Scientist: Our target is the anti-anti-sigma factor from Chromatiaceae, and the starting binder is an antibody Fv with a heavy chain (HC) and a light chain (LC), each numbered sequentially.

Target sequence: MNTSRATASDPERLMLTGELTIYTVGETLAQLRAQLAEQPIRALDLSEVTELDGAGLQVLLWLCDTAQARGQPLRVVAHSTAVAEVLNLLQLNERLALTASPSGGTTS

Starting binder, HC then LC: VH: QVQLQETGGGLVQPGASMKLSCKASGFTFTTGVLYWVRQRPGQGLEWVAWIVTSSGGTDYNDKVKGRATITRDTSSNTAYLQMSSLTSEDTAVYYCARFYRYDEYWGQGTTVTVSS VL: DIVLTQTPLTLPVSPGQRATISCRASQSLSGLLVSLLQWYQQKPGQPPKLLVYWASNLASGVPARFSGSGSGTDFTLTIHPVEPEDFATYFCQQITPDGITFGGGTKLEIK

Computed backbone of the complex, before any changes:
Amino acid sequence: MNTSRATASDPERLMLTGELTIYTVGETLAQLRAQLAEQPIRALDLSEVTELDGAGLQVLLWLCDTAQARGQPLRVVAHSTAVAEVLNLLQLNERLALTASPSGGTTS
Amino acid sequence: QVQLQETGGGLVQPGASMKLSCKASGFTFTTGVLYWVRQRPGQGLEWVAWIVTSSGGTDYNDKVKGRATITRDTSSNTAYLQMSSLTSEDTAVYYCARFYRYDEYWGQGTTVTVSS
Amino acid sequence: DIVLTQTPLTLPVSPGQRATISCRASQSLSGLLVSLLQWYQQKPGQPPKLLVYWASNLASGVPARFSGSGSGTDFTLTIHPVEPEDFATYFCQQITPDGITFGGGTKLEIK
Repeated sequence: MNTSRATASDPERLMLTGELTIYTVGETLAQLRAQLAEQPIRALDLSEVTELDGAGLQVLLWLCDTAQARGQPLRVVAHSTAVAEVLNLLQLNERLALTASPSGGTTS
Repeated sequence: QVQLQETGGGLVQPGASMKLSCKASGFTFTTGVLYWVRQRPGQGLEWVAWIVTSSGGTDYNDKVKGRATITRDTSSNTAYLQMSSLTSEDTAVYYCARFYRYDEYWGQGTTVTVSS
Repeated sequence: DIVLTQTPLTLPVSPGQRATISCRASQSLSGLLVSLLQWYQQKPGQPPKLLVYWASNLASGVPARFSGSGSGTDFTLTIHPVEPEDFATYFCQQITPDGITFGGGTKLEIK
């Protein structure tokens, strides 16, 4: 799993790339803690997440909780088919994809 | 098609070392996790180690920590399991398996016999 | 270590009947949002084959007569109706940050 920031025009947008699973959570949490030490995250791009499991979901919830504690809710601005399948499988669409409408209501 | 082929089994003296290979084909090697599971004669399954093939991150069953090493070579699409200080408790069929995106594939196994 | 205890050790059934296999974890698996508990089938001389992942989701190509259920510490694999090709040994398996453990197995035998 890799994390990266968008260009200077959207420095609070974080992209996650690769596998977010029980096998990768330790490395992923270390990267996320380093990213949050530099600046907050307000937009999360999950379009390049290739695999997700329950441990990976726990990491995403930790990000959401951290953002909420700072008074700035995290928005998921894109997600991969792999993420969508897990959210649908576990009936969690409202909990994580919850700040974005899939149709017409994007961007403000 | 996805294939995993284990090699390196055979008869080994107690106290010796072994190195098993898992040659992979039919998928992008640096995706998912490869892991070793062993099965003692007439017994159940026991996890040995895993490796995340992209990063090289590893973990081990406590029973083999200190004498087992799992590695991979991304240029040859091969994972390895080395074990030292072998005892009769290590006699088993050793399988490699790969999990990625709800698919899991197993090799046919290689048999290690630790006997005097 | 999380110990997985399967019952029964041997389950005699006739084709067409229902088979129910239990797996109990020594600690709750719901500490993660999802129970990473799998079910495998193994026939003699063959590697294990994944049937169910994350407690209740069928792996690709697995017939609908297989189903998994449960959460926390108690999990069940059900086969209904049992077909002749289903006579095999079944294992549960869990994954946590501490590693992977398997149940001891349940041998499904022709009655």

The structures here are computed, and so are the verdicts on binding: they reflect how good each interface is predicted to look, and no experiment stands behind them. I hope you don't mind my asking, but does LC L37Y reduce how well the binder holds onto the target?

Colleague: No, the predicted hold becomes firmer, so L37Y joins the running best. The position is in CDR-L1, yet neither Leu37 nor Tyr37 has a steady contact with the target. What changes is the pose. HC Tyr102 now rests against target Leu89, and LC Leu32 reaches target Leu29 and Trp62. In exchange, HC Val52 leaves target Thr24, HC Tyr100 leaves target Glu19, and the HC Arg101 side chain gives up a hydrogen bond to the backbone of target Thr50. The contacts don't show how Tyr37 brings this about.

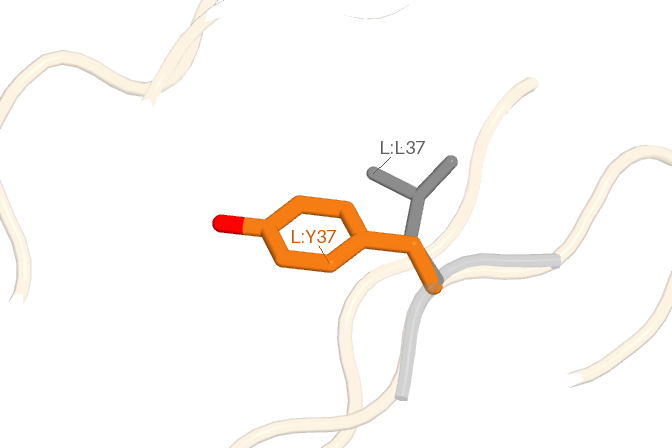
Close-up of LC L37Y, with the old side chain in gray and the new one in orange; target residues are blue in these views, but none is close enough to be drawn here. The close-ups each come from a single predicted structure, whose polar contacts are dashed; the discussion ignores those that don't recur across predictions.

Scientist: Is the LC I95L variant predicted to bind the target less well than the running best?

Colleague: Yes, the predicted binding is much weaker, and Ile95 stays. It sits in CDR-L3 against target Ile22, a hydrophobic residue in a loop. With Leu95 the prediction no longer settles on a placement that can be trusted, so there are no new contacts to read. Leucine is as large and as greasy as isoleucine but branches differently, so my inference is that side-chain shape matters at this spot.

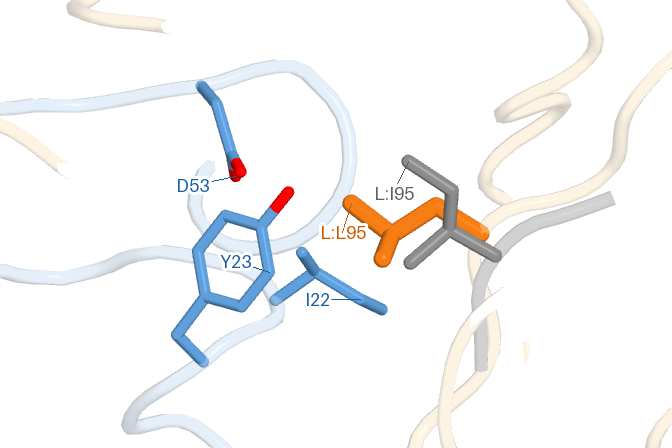
Close-up of LC I95L, the variant laid onto the earlier design's pose, with target Ile22, Tyr23 and Asp53.

Scientist: Would HC V33A make the binder better?

Colleague: Probably, yes; the predicted binding improves, and Ala33 is carried forward. This CDR-H1 residue lies against target Tyr23 both before and after the change, so the contact survives with a smaller side chain. A likely reason is that the space beside that aromatic ring suits less bulk.

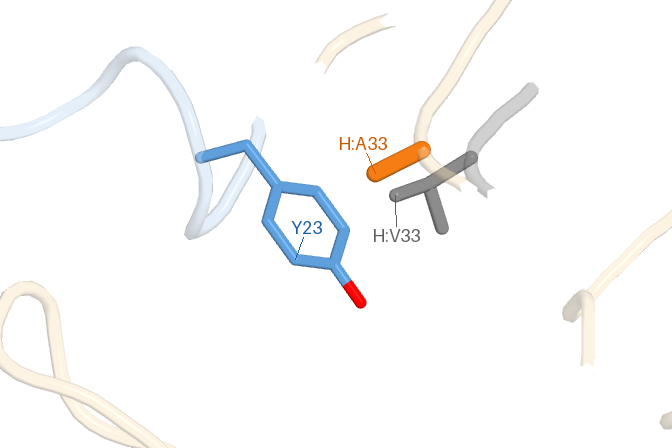
Close-up of HC V33A beside target Tyr23.

Scientist: Now four changes at once: HC S54N with LC L32F, L36P and T96V. Does this set reduce how well the binder holds onto the target?

Colleague: Yes, the predicted hold is greatly reduced, and the running best stands. In it, HC Ser54 in CDR-H2 just grazes target Glu19, and LC Thr96 in CDR-L3 just grazes target Ile22. The two CDR-L1 leucines do more: Leu32 sits against target Leu29 and Trp62, and Leu36 against Ile22, Gly54 and Ala55. The variant has no reliable placement, so none of the replacements can be given contacts. Proline at 36 may be a problem, since it restricts the backbone, but the set cannot be divided into separate blame.

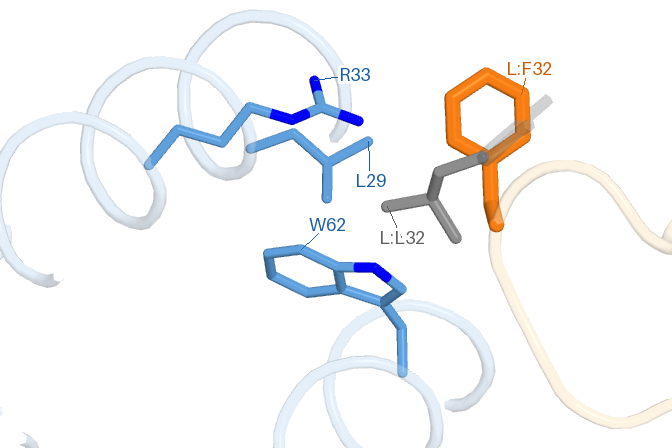
Close-up of LC L32F, with target Leu29, Arg33 and Trp62.

Scientist: Another set of four: HC G32N and V52I, with LC L33V and P97M. Is the predicted binding of this variant poorer than that of the running best?

Colleague: No; better binding is predicted, and all four changes are carried forward. In CDR-H1, the backbone of residue 32 keeps its hydrogen bond to target Glu19 but loses the one to Glu51, while the new Asn32 also lies against target Tyr23. In CDR-H2, Ile52 keeps Val52's place against Tyr23. In CDR-L1, Val33 touches target Gln58 as lightly as Leu33 did. In CDR-L3, Pro97 sat against target Ile22 and Val25, whereas Met97 rests on Gly26. Fuller cover of Tyr23 may help, but the predicted gain belongs to the set, not to any one member.

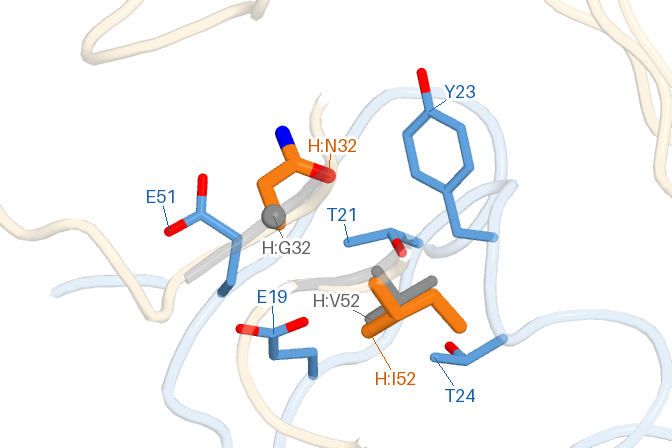
Close-up of HC G32N and V52I, with target Glu19, Thr21, Tyr23, Thr24 and Glu51.

Scientist: Building on that, would HC T30S with LC L36Y, I95N and T96E make the binder better?

Colleague: Probably not; it looks far worse, and none of the four is kept. HC Thr30, in CDR-H1, only brushes target Glu19. LC Leu36 covers target Ile22, Gly54 and Ala55, LC Ile95 also lies against Ile22, and LC Thr96 is at the edge of that same residue. The variant's placement is too uncertain to interpret. Putting polar Asn95 and charged Glu96 near a hydrophobic isoleucine is a plausible source of trouble, though the test doesn't separate them from the other two changes.

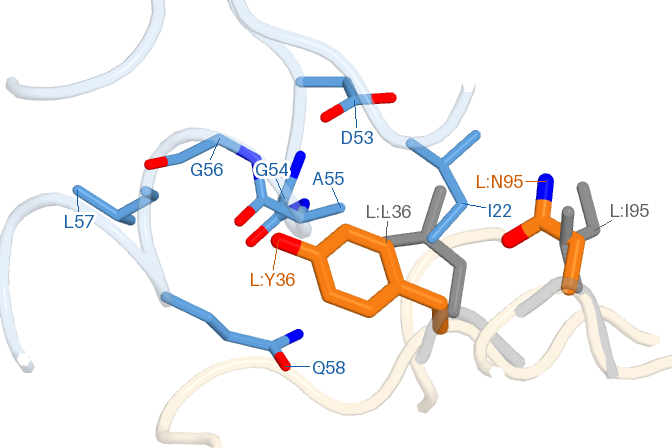
Close-up of LC L36Y and I95N, the variant laid onto the earlier design's pose, with target Ile22, Asp53, Gly54, Ala55, Gly56, Leu57 and Gln58.

Scientist: I hope you don't mind another single change: does LC N57I reduce how well the binder holds on?

Colleague: No, the predicted hold is about the same, so the running best keeps Asn57. This CDR-L2 residue has only a light touch on target Leu89 and Leu90. Ile57 settles more fully against both leucines, as a hydrophobic side chain might be expected to. That extra contact brings no predicted gain, and the contacts don't say why.

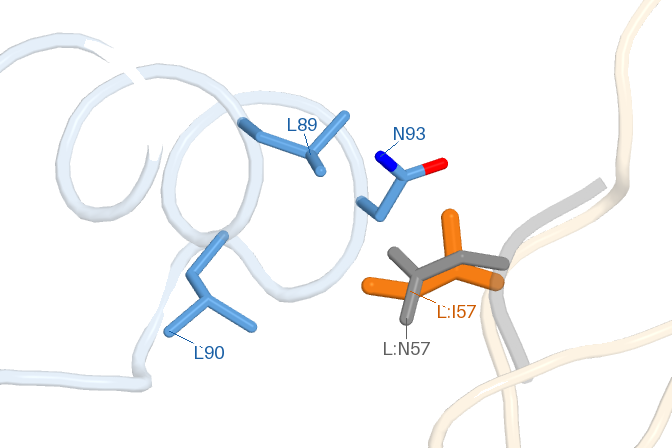
Close-up of LC N57I, with target Leu89, Leu90 and Asn93.

Scientist: Is the HC T53L variant predicted to bind the target less well than the running best?

Colleague: Yes, its predicted binding is much weaker, and Thr53 stays. The residue is in CDR-H2 and has no steady contact with the target, either as threonine or as leucine. Even so, the pose shifts, and HC Arg101 loses its salt bridge with target Glu85. That loss may contribute to the poor result, but nothing in the contacts explains how Leu53 leads to it.

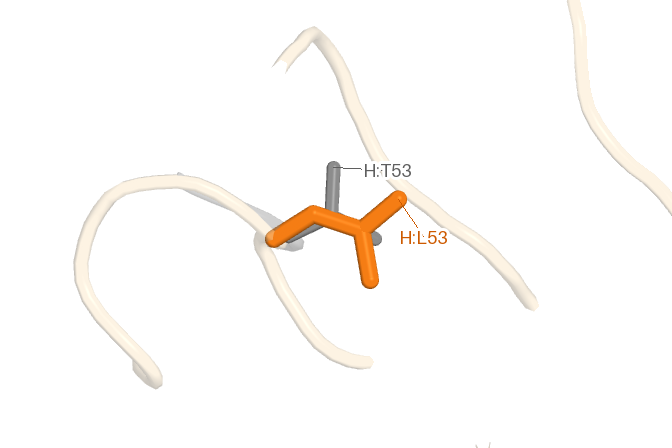
Close-up of HC T53L, the old binder laid onto the new pose, with no target residue close enough to be drawn.

Scientist: Then would changing that arginine itself, HC R101H, make the binder better?

Colleague: Probably not; it looks far worse, and Arg101 is retained. From CDR-H3, Arg101 forms a salt bridge with target Glu85, which sits in a helix. In the variant the pose shifts, the salt bridge is gone, and His101 comes only marginally near target Glu94. Histidine is shorter and usually carries little positive charge near neutral pH, so it is probably a poor stand-in for arginine opposite an acidic residue.

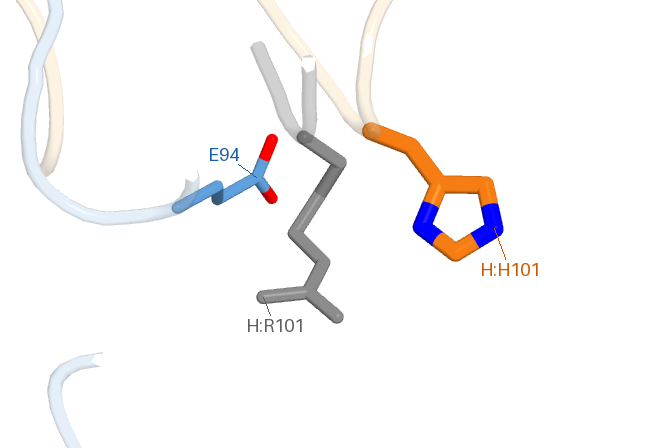
Close-up of HC R101H, the old binder laid onto the new pose, with target Glu94.

Scientist: Next to it, does HC Y102F reduce how well the binder holds onto the target?

Colleague: No, the predicted hold is essentially unaffected, and the running best keeps Tyr102. This CDR-H3 tyrosine hydrogen-bonds to target Glu85 and lies against Val86 and Leu89. Phe102 cannot make that side-chain hydrogen bond, but it stays against Val86 and Leu89 and also rests on Glu85. The inference is that the aromatic ring matters more here than the hydroxyl.

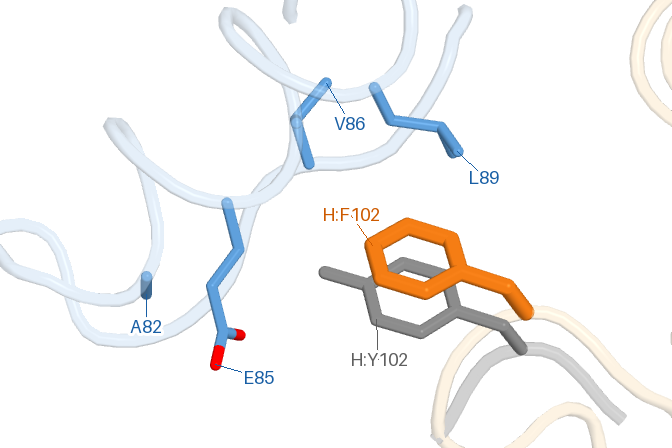
Close-up of HC Y102F, with target Ala82, Glu85, Val86 and Leu89.

Scientist: Do HC A33V and S54G, combined with LC V33I and M97P, lower the predicted binding?

Colleague: Yes, the predicted binding is far weaker, and the running best is unchanged. HC Ala33 lies against target Tyr23, but Val33 has no steady contact after the pose shifts. HC Ser54's slight touch on target Glu19 disappears with Gly54. LC Val33 moves from the edge of target Gln58 to, as Ile33, the edge of Arg95. LC Met97 rests on target Gly26, while Pro97 finds nothing steady. HC Asn32, itself unchanged, also comes away from Tyr23. Restoring bulk at HC 33 may hurt, but the four changes are not separated.

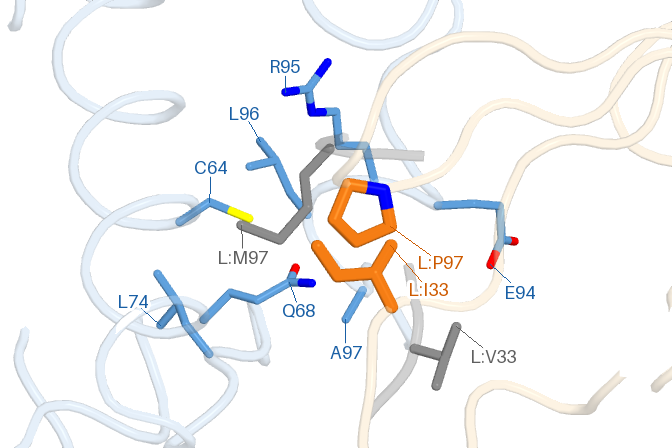
Close-up of LC M97P and V33I, the old binder laid onto the new pose, with target Cys64, Gln68, Leu74, Glu94, Arg95, Leu96 and Ala97.

Scientist: Would HC A33L and S54P, together with LC S35E and I95M, make the binder better?

Colleague: Probably not; it looks far worse, and all four are dropped. HC Ala33 sits against target Tyr23, and HC Ser54 skims Glu19. In CDR-L1, the backbone of LC Ser35 hydrogen-bonds to target Gln58, and in CDR-L3, LC Ile95 lies against Ile22. No dependable placement emerges for the variant, so the new contacts are unknown. Leu33 is much larger than alanine, which may be unwelcome beside Tyr23, but any of the other changes could share the blame.

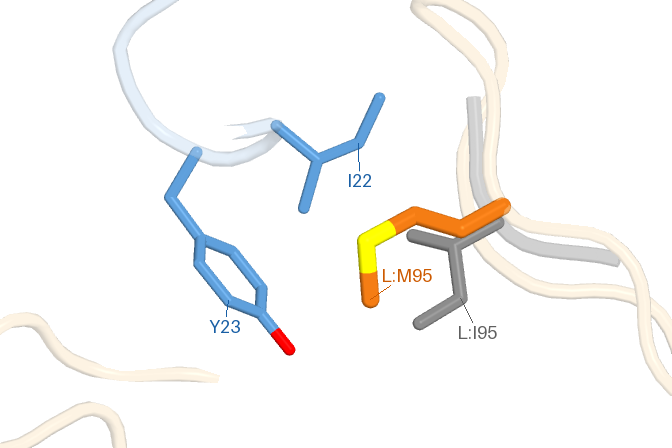
Close-up of LC I95M, the variant laid onto the earlier design's pose, with target Ile22 and Tyr23.

Scientist: Taking that light-chain position alone, does LC I95Y reduce how well the binder holds on?

Colleague: Yes, the predicted hold is reduced, though not as severely as with I95L, and Ile95 remains. Tyr95 keeps the contact with target Ile22 and adds one with Tyr23. Nearby, LC Met97 moves from target Gly26 to Val25. More contact does not mean a better prediction here; the larger, more polar tyrosine probably fits this spot less well than the compact isoleucine.

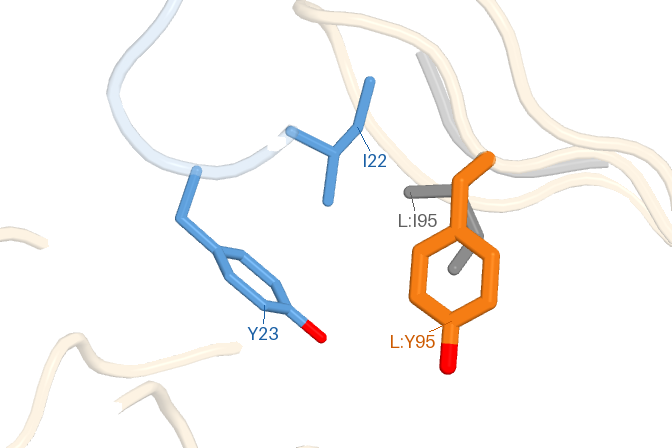
Close-up of LC I95Y, with target Ile22 and Tyr23.

Scientist: Back in CDR-H3, is the HC Y102A variant predicted to bind the target less well than the running best?

Colleague: Yes, the predicted binding is much weaker, so Tyr102 stays. The tyrosine's hydrogen bond to target Glu85 and its contact with Val86 and Leu89 have no visible replacement, because the variant's placement can't be relied on. Alanine has no ring to cover those hydrophobic residues. Since phenylalanine holds level, losing the ring is the likelier problem.

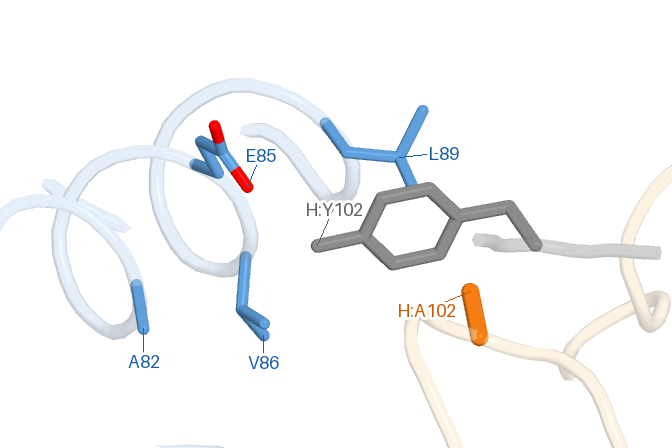
Close-up of HC Y102A, with target Ala82, Glu85, Val86 and Leu89.

Scientist: Would HC T31I and I52L, with LC L32I and S35G, make the binder better?

Colleague: Probably not; it looks far worse, and the running best holds. HC Thr31 only skirts target Glu19, while HC Ile52 lies against Tyr23. LC Leu32 covers target Leu29 and Trp62, and the backbone of LC Ser35 hydrogen-bonds to Gln58. The variant again lacks a trustworthy placement. Glycine at 35 could loosen the loop, but that is only one possibility among four changes.

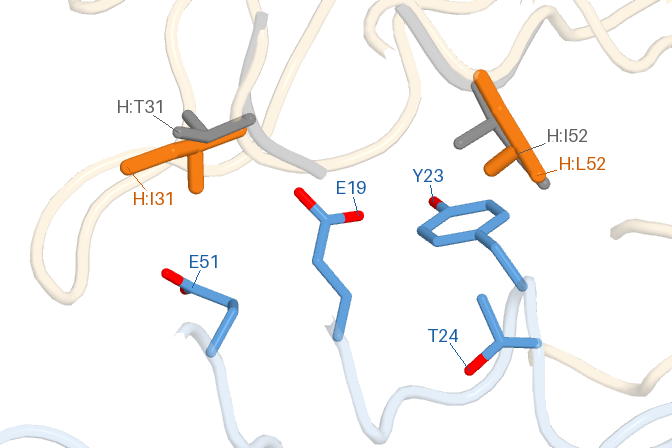
Close-up of HC I52L and T31I, the variant laid onto the earlier design's pose, with target Glu19, Tyr23, Thr24 and Glu51.

Scientist: And does LC W54H reduce how well the binder holds onto the target?

Colleague: Yes, the predicted hold is greatly reduced, and Trp54 is kept. This CDR-L2 tryptophan lies against target Asp53, Gly54 and Val86. His54 appears in a different pose, where its side chain hydrogen-bonds to the backbone of target Leu90 and it rests against Gln91 and Leu92. Histidine is smaller and more polar, so it probably can't supply the broad hydrophobic surface that tryptophan does.

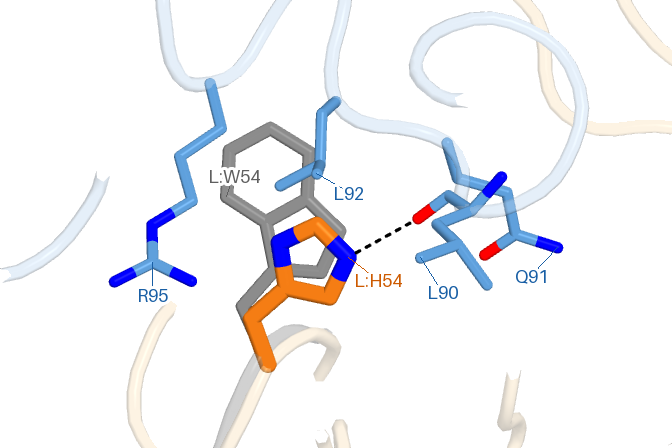
Close-up of LC W54H, the old binder laid onto the new pose, with target Leu90, Gln91, Leu92 and Arg95.

Scientist: So which design is the overall best, and what does it carry?

Colleague: It is the one that took in HC G32N, V33A and V52I with LC L33V, L37Y and P97M. Its binding is predicted to be far better than the starting design's.

Final binder, HC then LC: VH: QVQLQETGGGLVQPGASMKLSCKASGFTFTTNALYWVRQRPGQGLEWVAWIITSSGGTDYNDKVKGRATITRDTSSNTAYLQMSSLTSEDTAVYYCARFYRYDEYWGQGTTVTVSS VL: DIVLTQTPLTLPVSPGQRATISCRASQSLSGLVVSLYQWYQQKPGQPPKLLVYWASNLASGVPARFSGSGSGTDFTLTIHPVEPEDFATYFCQQITMDGITFGGGTKLEIK

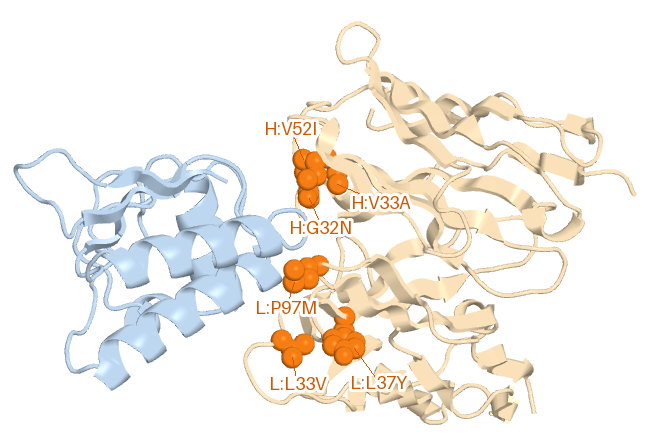
The whole final complex, with the target in pale blue, the binder in pale orange, and the side chains that differ from the start as orange spheres.

Scientist: What does this target want from a binder, then?

Colleague: The predictions favor a positive charge facing target Glu85, which HC Arg101 supplies; histidine does not replace it. Beside it, HC 102 needs an aromatic ring over Val86 and Leu89. Tyrosine and phenylalanine serve about equally, and alanine fails. LC 54 favors tryptophan over histidine.

Around target Tyr23, the predictions favor a small residue at HC 33: alanine beats valine, and the sets that put back valine or brought in leucine both fail. Asn32 and Ile52 on the heavy chain came in with LC Val33 and Met97, so those four are best kept together until they are tested apart.

Against target Ile22, keep isoleucine at LC 95. Leucine and tyrosine each do worse alone, and the sets with asparagine or methionine there also fail. LC Leu32, Leu36 and Ser35 were changed only within failing sets, so keeping them is caution rather than a proven need. The same goes for HC Ser54 and LC Thr96.

LC 57 is more forgiving, with asparagine and isoleucine about level. Finally, don't treat a residue as free to change because it has no steady contact: in the predictions LC L37Y helps and HC T53L does serious harm, both without touching the target steadily. Avoid, above all, trading away the Glu85 salt bridge or the aromatic cover beside it, and don't assume that added contact means better predicted binding.